Designing a minibinder against ribosomal protein bS18 alanine N-acetyltransferase

The target, a [ribosomal protein bS18]-alanine N-acetyltransferase from Bacillota: MILREMLVDDLDQVMEIEQDLFHVPWTKEGFFTFLTRDDAMFLVVEEKEKILGYCGLLMVLDEGDITNVAVRRDRQKEGIGAFLMQSLIRLAAEREVTTIHLEVRVGNETAIRLYERMGFTGDGIRKAYYSDPVEDALLMTRHPE

The starting binder: DDSDEDEEERRARRKRKLEIMLEILEQLPDDGEESAELIEKFEEFLESDDIDEDEYMELKREFRKFIKEYLSQGEAQ

Modelled complex:
């Protein structure tokens, strides 16, 4: 199991995961637009050329915004999401990105618990933020120590 | 008092962060009316030297929402 930066060649597999997991998935063009920017960081976990999961971060000076965290459905609950998040946070800190924000569906208790273990705390609710189905978002922030 | 100097630095950093976000928006491939509206809104706020934390956080959240929707354009068709 290898953690590395996402490459353009990974996008076909990433899109398979996006389309399987999300009702409103990101597009390949969307990933490509941000994959080539210095102010974005995308990570994958690979095993024998198979992408198991990925995450992304947009960085503006000392602030980061997590764009997505996804793990293949058949590989969930094996700690891959935690590995991605811990690695993203560590690499962000190396880039002096110390305040990190995310949004998550209020009903996604598993993800919320993971983010709480990673040091995120809730700091607001956005009504009807998500679609298909419509759902509120919990806003979460990880502050520097 | 260090708190006054800290606030001036925070305001300058907020303005710089919004400028970076505006640059990102301007560099995206043209995606229609919504990007232009957000760009104009950012430009209006950047004419001010006195952007407070609440204003900054709201603009940042609009930026984040726009970027995530931009990345999901395939569904909007």
């Amino acid at each position: 199991m290898i953690l590395r930066e996402m490459l353009v060649d990974d996008l076909d597999q990433v899109m398979e995961i996006e389309q399987d997991l999300f009702h409103v998935p990101w597009t390949k063009e969307g990933f490509f637009t941000f994959l080539t920017r210095d102010d974005a960081m995308f990570l994958v976990v690979e095993e024998k050329e198979k992408i198991l999961g990925y995450c992304g971060l947009l960085m503006v000076l000392d602030e980061g915004d997590i764009t997505n965290v996804a793990v293949r459905r058949d590989r969930q609950k094996e700690g891959i999401g935690a590995f991605l998040m811990q690695s993203l946070i560590r690499l962000a800190a190396e880039r002096e990105v110390t305040t990190i924000h995310l949004e998550v569906r209020v009903g996604n208790e598993t993800a919320i618990r993971l983010y709480e273990r990673m040091g995120f705390t809730g700091d607001g609710i956005r009504k009807a933020y998500y679609s298909d189905p419509v759902e509120d978002a919990l806003l979460m922030t990880r502050h520097p120590e | 008092d260090d708190s006054d100097e800290d606030e001036e630095e925070r305001r300058a950093r907020r303005k710089r962060k919004l400028e970076i976000m505006l640059e990102i928006l301007e560099q995206l491939p043209d995606d229609g009316e919504e990007s232009a509206e957000l760009i104009e809104k950012f430009e209006e706020f950047l004419e001010s030297d006195d952007i407070d934390e609440d204003e900054y956080m709201e603009l940042k959240r609009e930026f984040r929402k726009f970027i995530k929707e931009y990345l999901s354009q395939g569904e909007a068709q």

The binder meets the target mainly through its first and third helices. On the target, Trp26, Phe34, Leu58, Val60 and Leu61 offer nonpolar surface, while Asp62, Glu63, Asp65 and Glu103 are acidic and Arg37 and Arg126 are basic. Every structure and binding effect described here is computed, not measured. The starting binder serves as the first running best.

1. Does Y56L with I67F hurt or help binding? The binder's Tyr56 hydrogen-bonds to target Glu63, and its Ile67 rests against target Phe34 and Leu58. The pair is predicted to hurt. The mutant has no reliable modelled position on the target. Losing the hydroxyl or crowding the nonpolar patch could each be responsible.

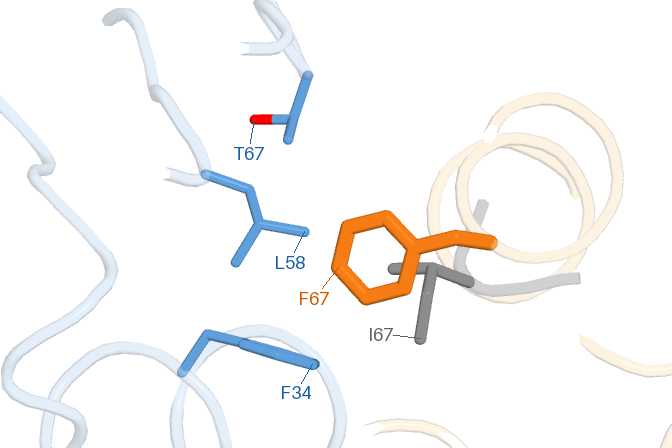
The I67F swap near target Phe34, Leu58 and Thr67, with the old side chain gray, the new one orange and target residues blue. Dashes in these pictures mark polar contacts in a single prediction; the text follows the consensus of the predictions, so the two can differ.

2. Is K60N with R61D a downgrade from the running best? The binder's Lys60 forms a salt bridge with target Glu63 and a hydrogen bond to His101, while its Arg61 lies against the like-charged target Arg126. No, it is essentially a lateral move in the prediction. Asn60 hydrogen-bonds to Glu63, and Asp61 pairs with Arg126. One salt bridge goes and another arrives, which may even out.

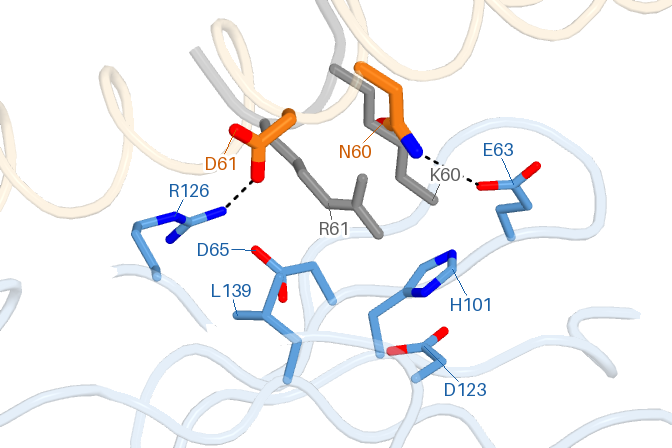
R61D and K60N near target Glu63, His101 and Arg126.

3. Is binding lower or higher after E58D? The binder's Glu58 only grazes target Arg126. Neither; predicted binding is essentially the same. The shorter Asp58 makes no lasting contact, and there was probably little to lose.

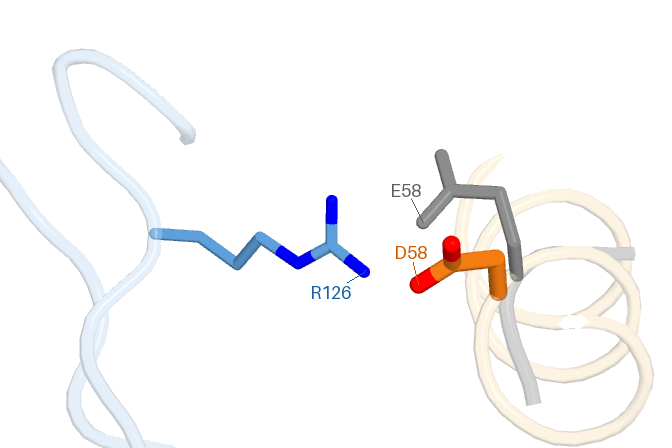
E58D beside target Arg126.

4. Do I20F and K68S together hurt or help? The binder's Ile20 sits on target Val60 and Leu61. Its Lys68 touches target Thr67, hydrogen-bonds to the Ile66 backbone and pairs with Glu103. They hurt, by the computation, and no dependable pose emerges. Serine is too short and uncharged to stand in for lysine, and phenylalanine may fit poorly, but this mutant cannot separate the two.

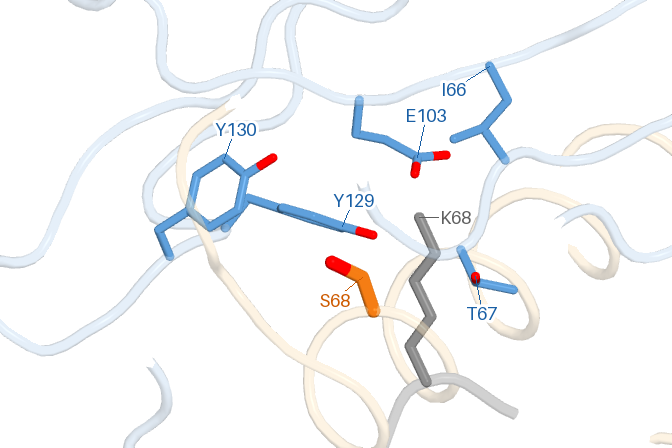
K68S among target Ile66, Thr67 and Glu103.

5. Should R16Y with K60Q count as a downgrade? The binder's Arg16 brushes target Leu61, and its Lys60 bonds with target Glu63 and His101. No, the modelled result is about level. Tyr16 settles against Leu61, and Gln60 hydrogen-bonds to Glu63. Both neutral amides tried at binder position 60 hold on to Glu63, suggesting that a positive charge is optional there.

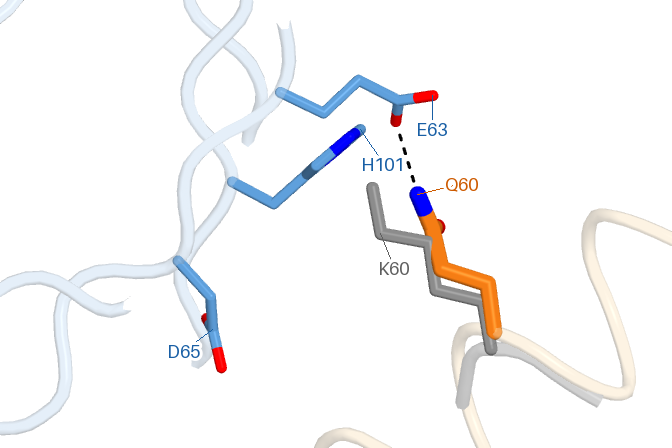
K60Q near target Glu63, Asp65 and His101.

6. Is binding lower or higher after K17W and P29Q? The binder's Lys17 lies along target Val60, Leu61 and Glu63, with salt bridges to Asp62 and Glu63, and its Pro29 touches target Thr33. It is predicted to be lower, and the mutant cannot be placed with confidence. Tryptophan puts an uncharged ring where lysine serves two acids, a plausible cause, though the proline swap is not excluded.

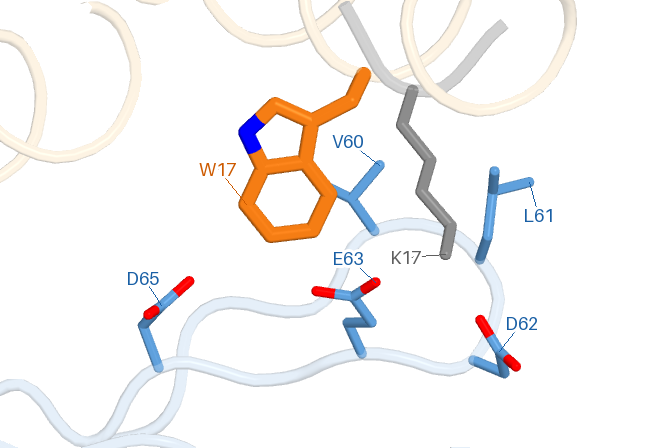
K17W by target Val60, Leu61, Asp62 and Glu63.

7. Does M21R hurt or help? The binder's Met21 leans on target Val60. It helps in the prediction, and this mutant becomes the running best. Arg21 keeps the Val60 contact and adds salt bridges to target Glu63 and Asp65. Arginine likely suits the spot because its hydrocarbon stem covers the valine while its charged tip reaches the acids.

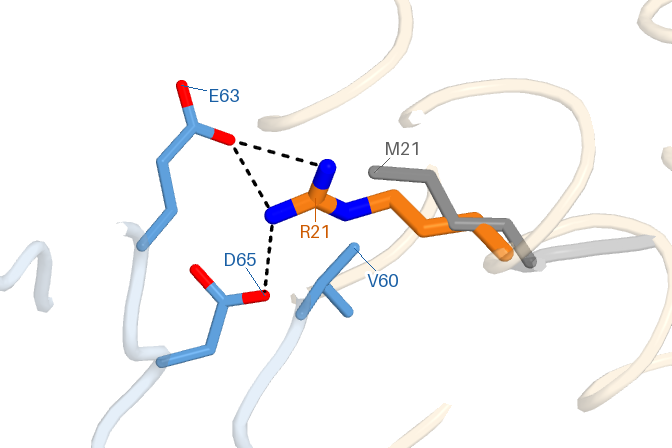
M21R with target Val60, Glu63 and Asp65.

8. Is F63L with L71V a step down from the running best? The binder's Phe63 touches target Leu58. Its Leu71 nestles against target Trp26, Gly30 and Phe34 and makes backbone hydrogen bonds with Thr27. No, the computed move is sideways. Leu63 loses steady contact, while Val71 keeps all of leucine's partners. A smaller nonpolar side chain seems to be enough at position 71.

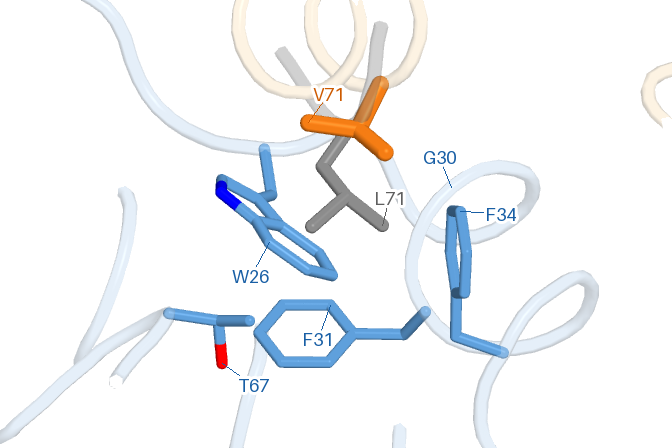
L71V against target Trp26, Gly30 and Phe34.

9. Is binding lower or higher after I20F alone? The binder's Ile20 contacts both Val60 and Leu61 of the target. Lower, according to the model. Phe20 retains Val60 but loses Leu61, so the flat ring apparently fits this surface less well than branched isoleucine. It may also have contributed to the decline in mutant 4.

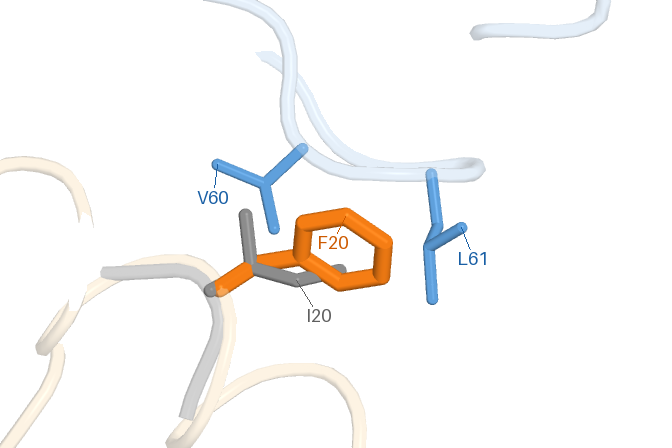
I20F next to target Val60 and Leu61.

10. Do R13Y and R61W hurt or help? The binder's Arg13 has no settled partner, and its Arg61 touches target Leu139 close to the positive Arg126. They are predicted to help, and both enter the running best. Tyr13 lies on target Leu61 and Asp62, and Trp61 spreads over Arg126, Tyr129 and Leu139. Either ring could supply the gain by covering more surface. Relief of charge repulsion may contribute, though the mutant carrying Asp61 removed that too and came out level.

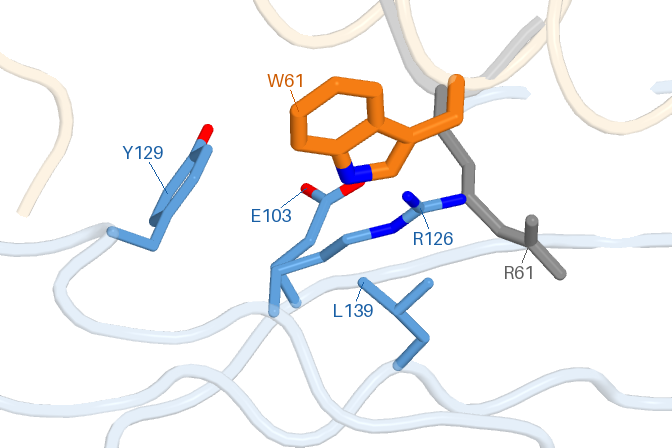
R61W among target Arg126, Tyr129 and Leu139.

11. Is P29Q by itself a downgrade? The binder's Pro29, in a loop, rests on target Thr33. No, it is about even in the prediction. Gln29 gives up that contact at no evident cost. This points to K17W as the likelier trouble in mutant 6, although the surrounding sequence has since changed.

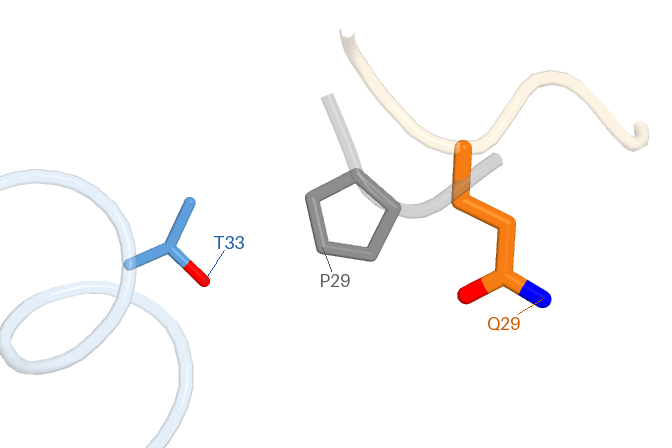
P29Q beside target Thr33.

12. Is binding lower or higher after Y13F, R21H and L28S? The binder's Tyr13 touches target Leu61 and Asp62, its Arg21 covers target Val60 and pairs with Glu63 and Asp65, and its Leu28 meets target Phe34. Computed binding is lower. Phe13 keeps its contacts, but His21 holds only Val60, and Ser28 lets go of Phe34. The lost salt bridges and lost nonpolar contact are the likely causes, in unknown shares.

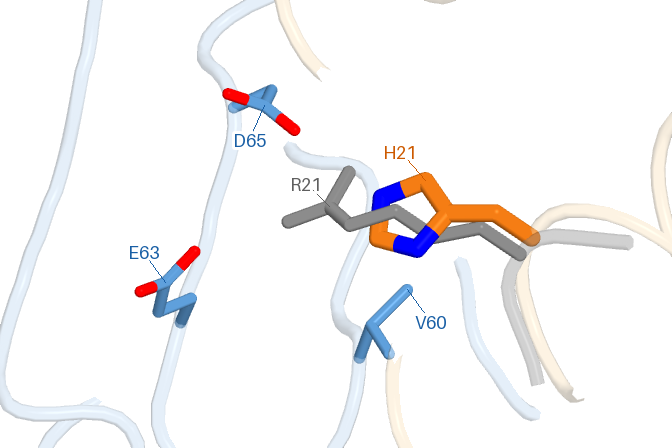
R21H near target Val60, Glu63 and Asp65.

13. Does E33K with K65Y hurt or help? The binder's Glu33, in the second helix, makes no regular contact, and its Lys65 lies on target Tyr129. The prediction is that it helps, and both swaps join the running best. Lys33 also stays clear of the target, while Tyr65 remains on Tyr129. Ring-to-ring packing is a reasonable explanation, but an indirect effect of the charge reversal cannot be ruled out.

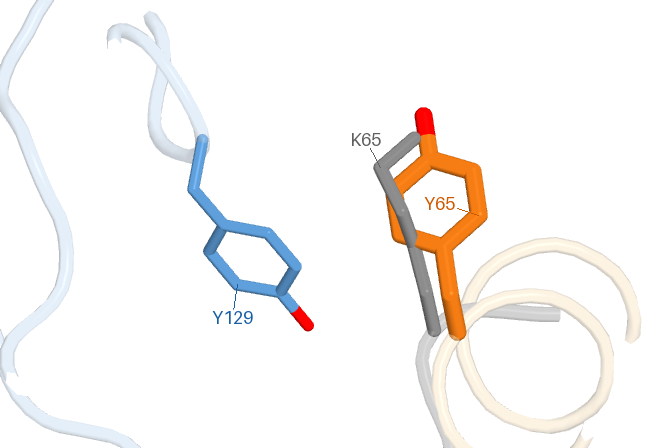
K65Y against target Tyr129.

14. Is R21E a downgrade from the running best? At this stage the binder's Arg21 touches target Val60 and forms a salt bridge with Glu63. Yes, a large predicted downgrade. Glu21 still touches Val60, but the salt bridge is gone. The binder's Lys17 also loses its bridges to target Asp62 and Glu63, and its Tyr56 loses its hydrogen bond to Glu63. Although binder Tyr13 picks up hydrogen bonds to both acids, a negative charge beside this acidic patch seems to upset the wider network.

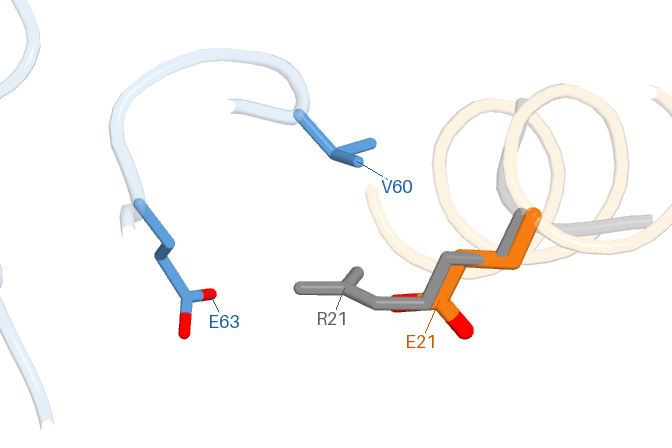
R21E by target Val60 and Glu63.

15. Is binding lower or higher after Q27E, E62D and L71A? The binder's Gln27 hydrogen-bonds to target Arg37, its Glu62 has no steady partner, and its Leu71 touches target Trp26, Gly30 and Phe34. Higher, as modelled, and all three pass into the running best. Glu27 forms a salt bridge with Arg37, and Asp62 of the binder stays unengaged. Ala71 loses Gly30 but keeps both rings and the backbone bonds to target Thr27. The new charge pair is a plausible source of the gain, though no swap is isolated.

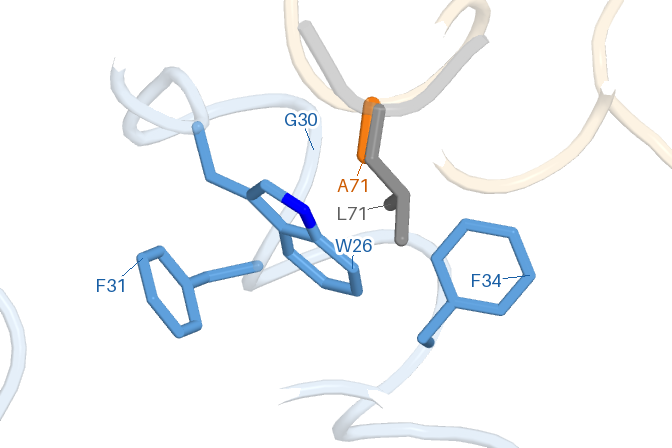
L71A near target Trp26, Gly30 and Phe34.

16. Do L28W and A71S hurt or help? The binder's Leu28 touches target Phe34, and its Ala71 touches target Trp26 and Phe34. They are predicted to hurt badly. Trp28 still meets Phe34, while Ser71 keeps Trp26 and the backbone bonds but loses Phe34. The binder's Tyr70 also slips off Phe34, and its Ile67 off target Leu58. A bulky ring, a hydroxyl in a nonpolar spot, or both may be disturbing this patch.

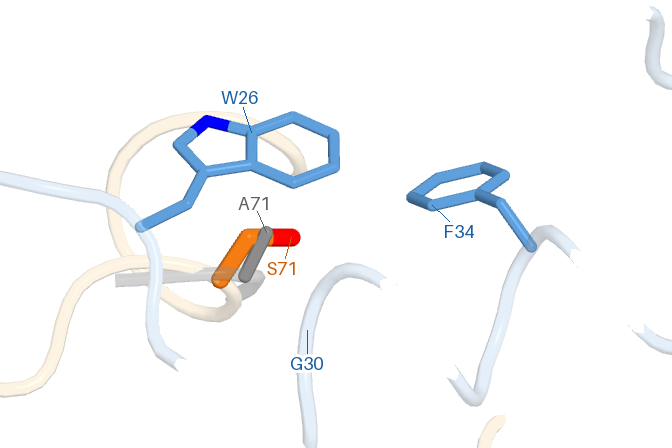
A71S near target Trp26, Gly30 and Phe34.

The best design overall is mutant 15, which carries R13Y, M21R, Q27E, E33K, R61W, E62D, K65Y and L71A. It has a confidently modelled interface and is predicted to bind far better than the starting binder.

Its sequence: DDSDEDEEERRAYRKRKLEIRLEILEELPDDGKESAELIEKFEEFLESDDIDEDEYMELKWDFRYFIKEYASQGEAQ

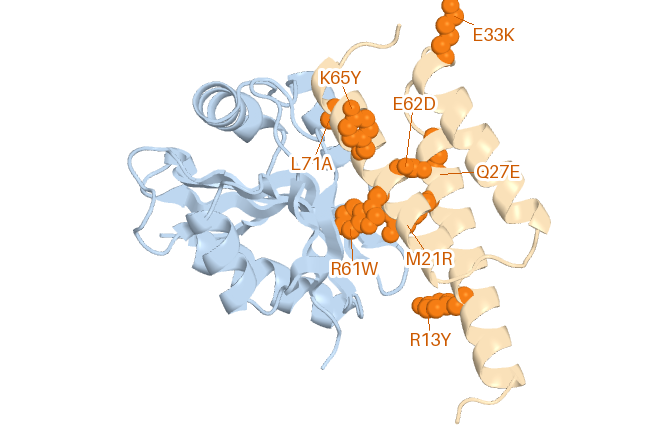
The whole final complex, with the target pale blue, the binder pale orange and side chains that differ from the start as orange spheres.

What, then, does this target want? Facing its Asp62, Glu63 and Asp65, the predictions favor long, positive side chains on the binder. Arg21 has the clearest support, with Lys17 beside it. The binder's Tyr56 and Arg64 add polar bonds to the target's acids, and position 60 tolerates a neutral amide. Opposite target Arg37, the favored design places an acid, Glu27.

For the nonpolar surfaces, the predictions favor aliphatic side chains: binder Ile20 on target Val60 and Leu61, binder Leu28 and Ile67 around target Phe34, and alanine, valine or leucine at binder position 71, whose backbone bonds to target Thr27. Aromatic rings appear welcome at binder position 13, over target Leu61, and at 61 and 65, around target Arg126 and Tyr129, though each arrived with another swap.

The predictions argue most directly against an acid at binder position 21 and phenylalanine at 20. On the weaker evidence of combined swaps, they also discourage tryptophan at 17 or 28, histidine at 21, leucine at 56, phenylalanine at 67, and serine at 28, 68 or 71.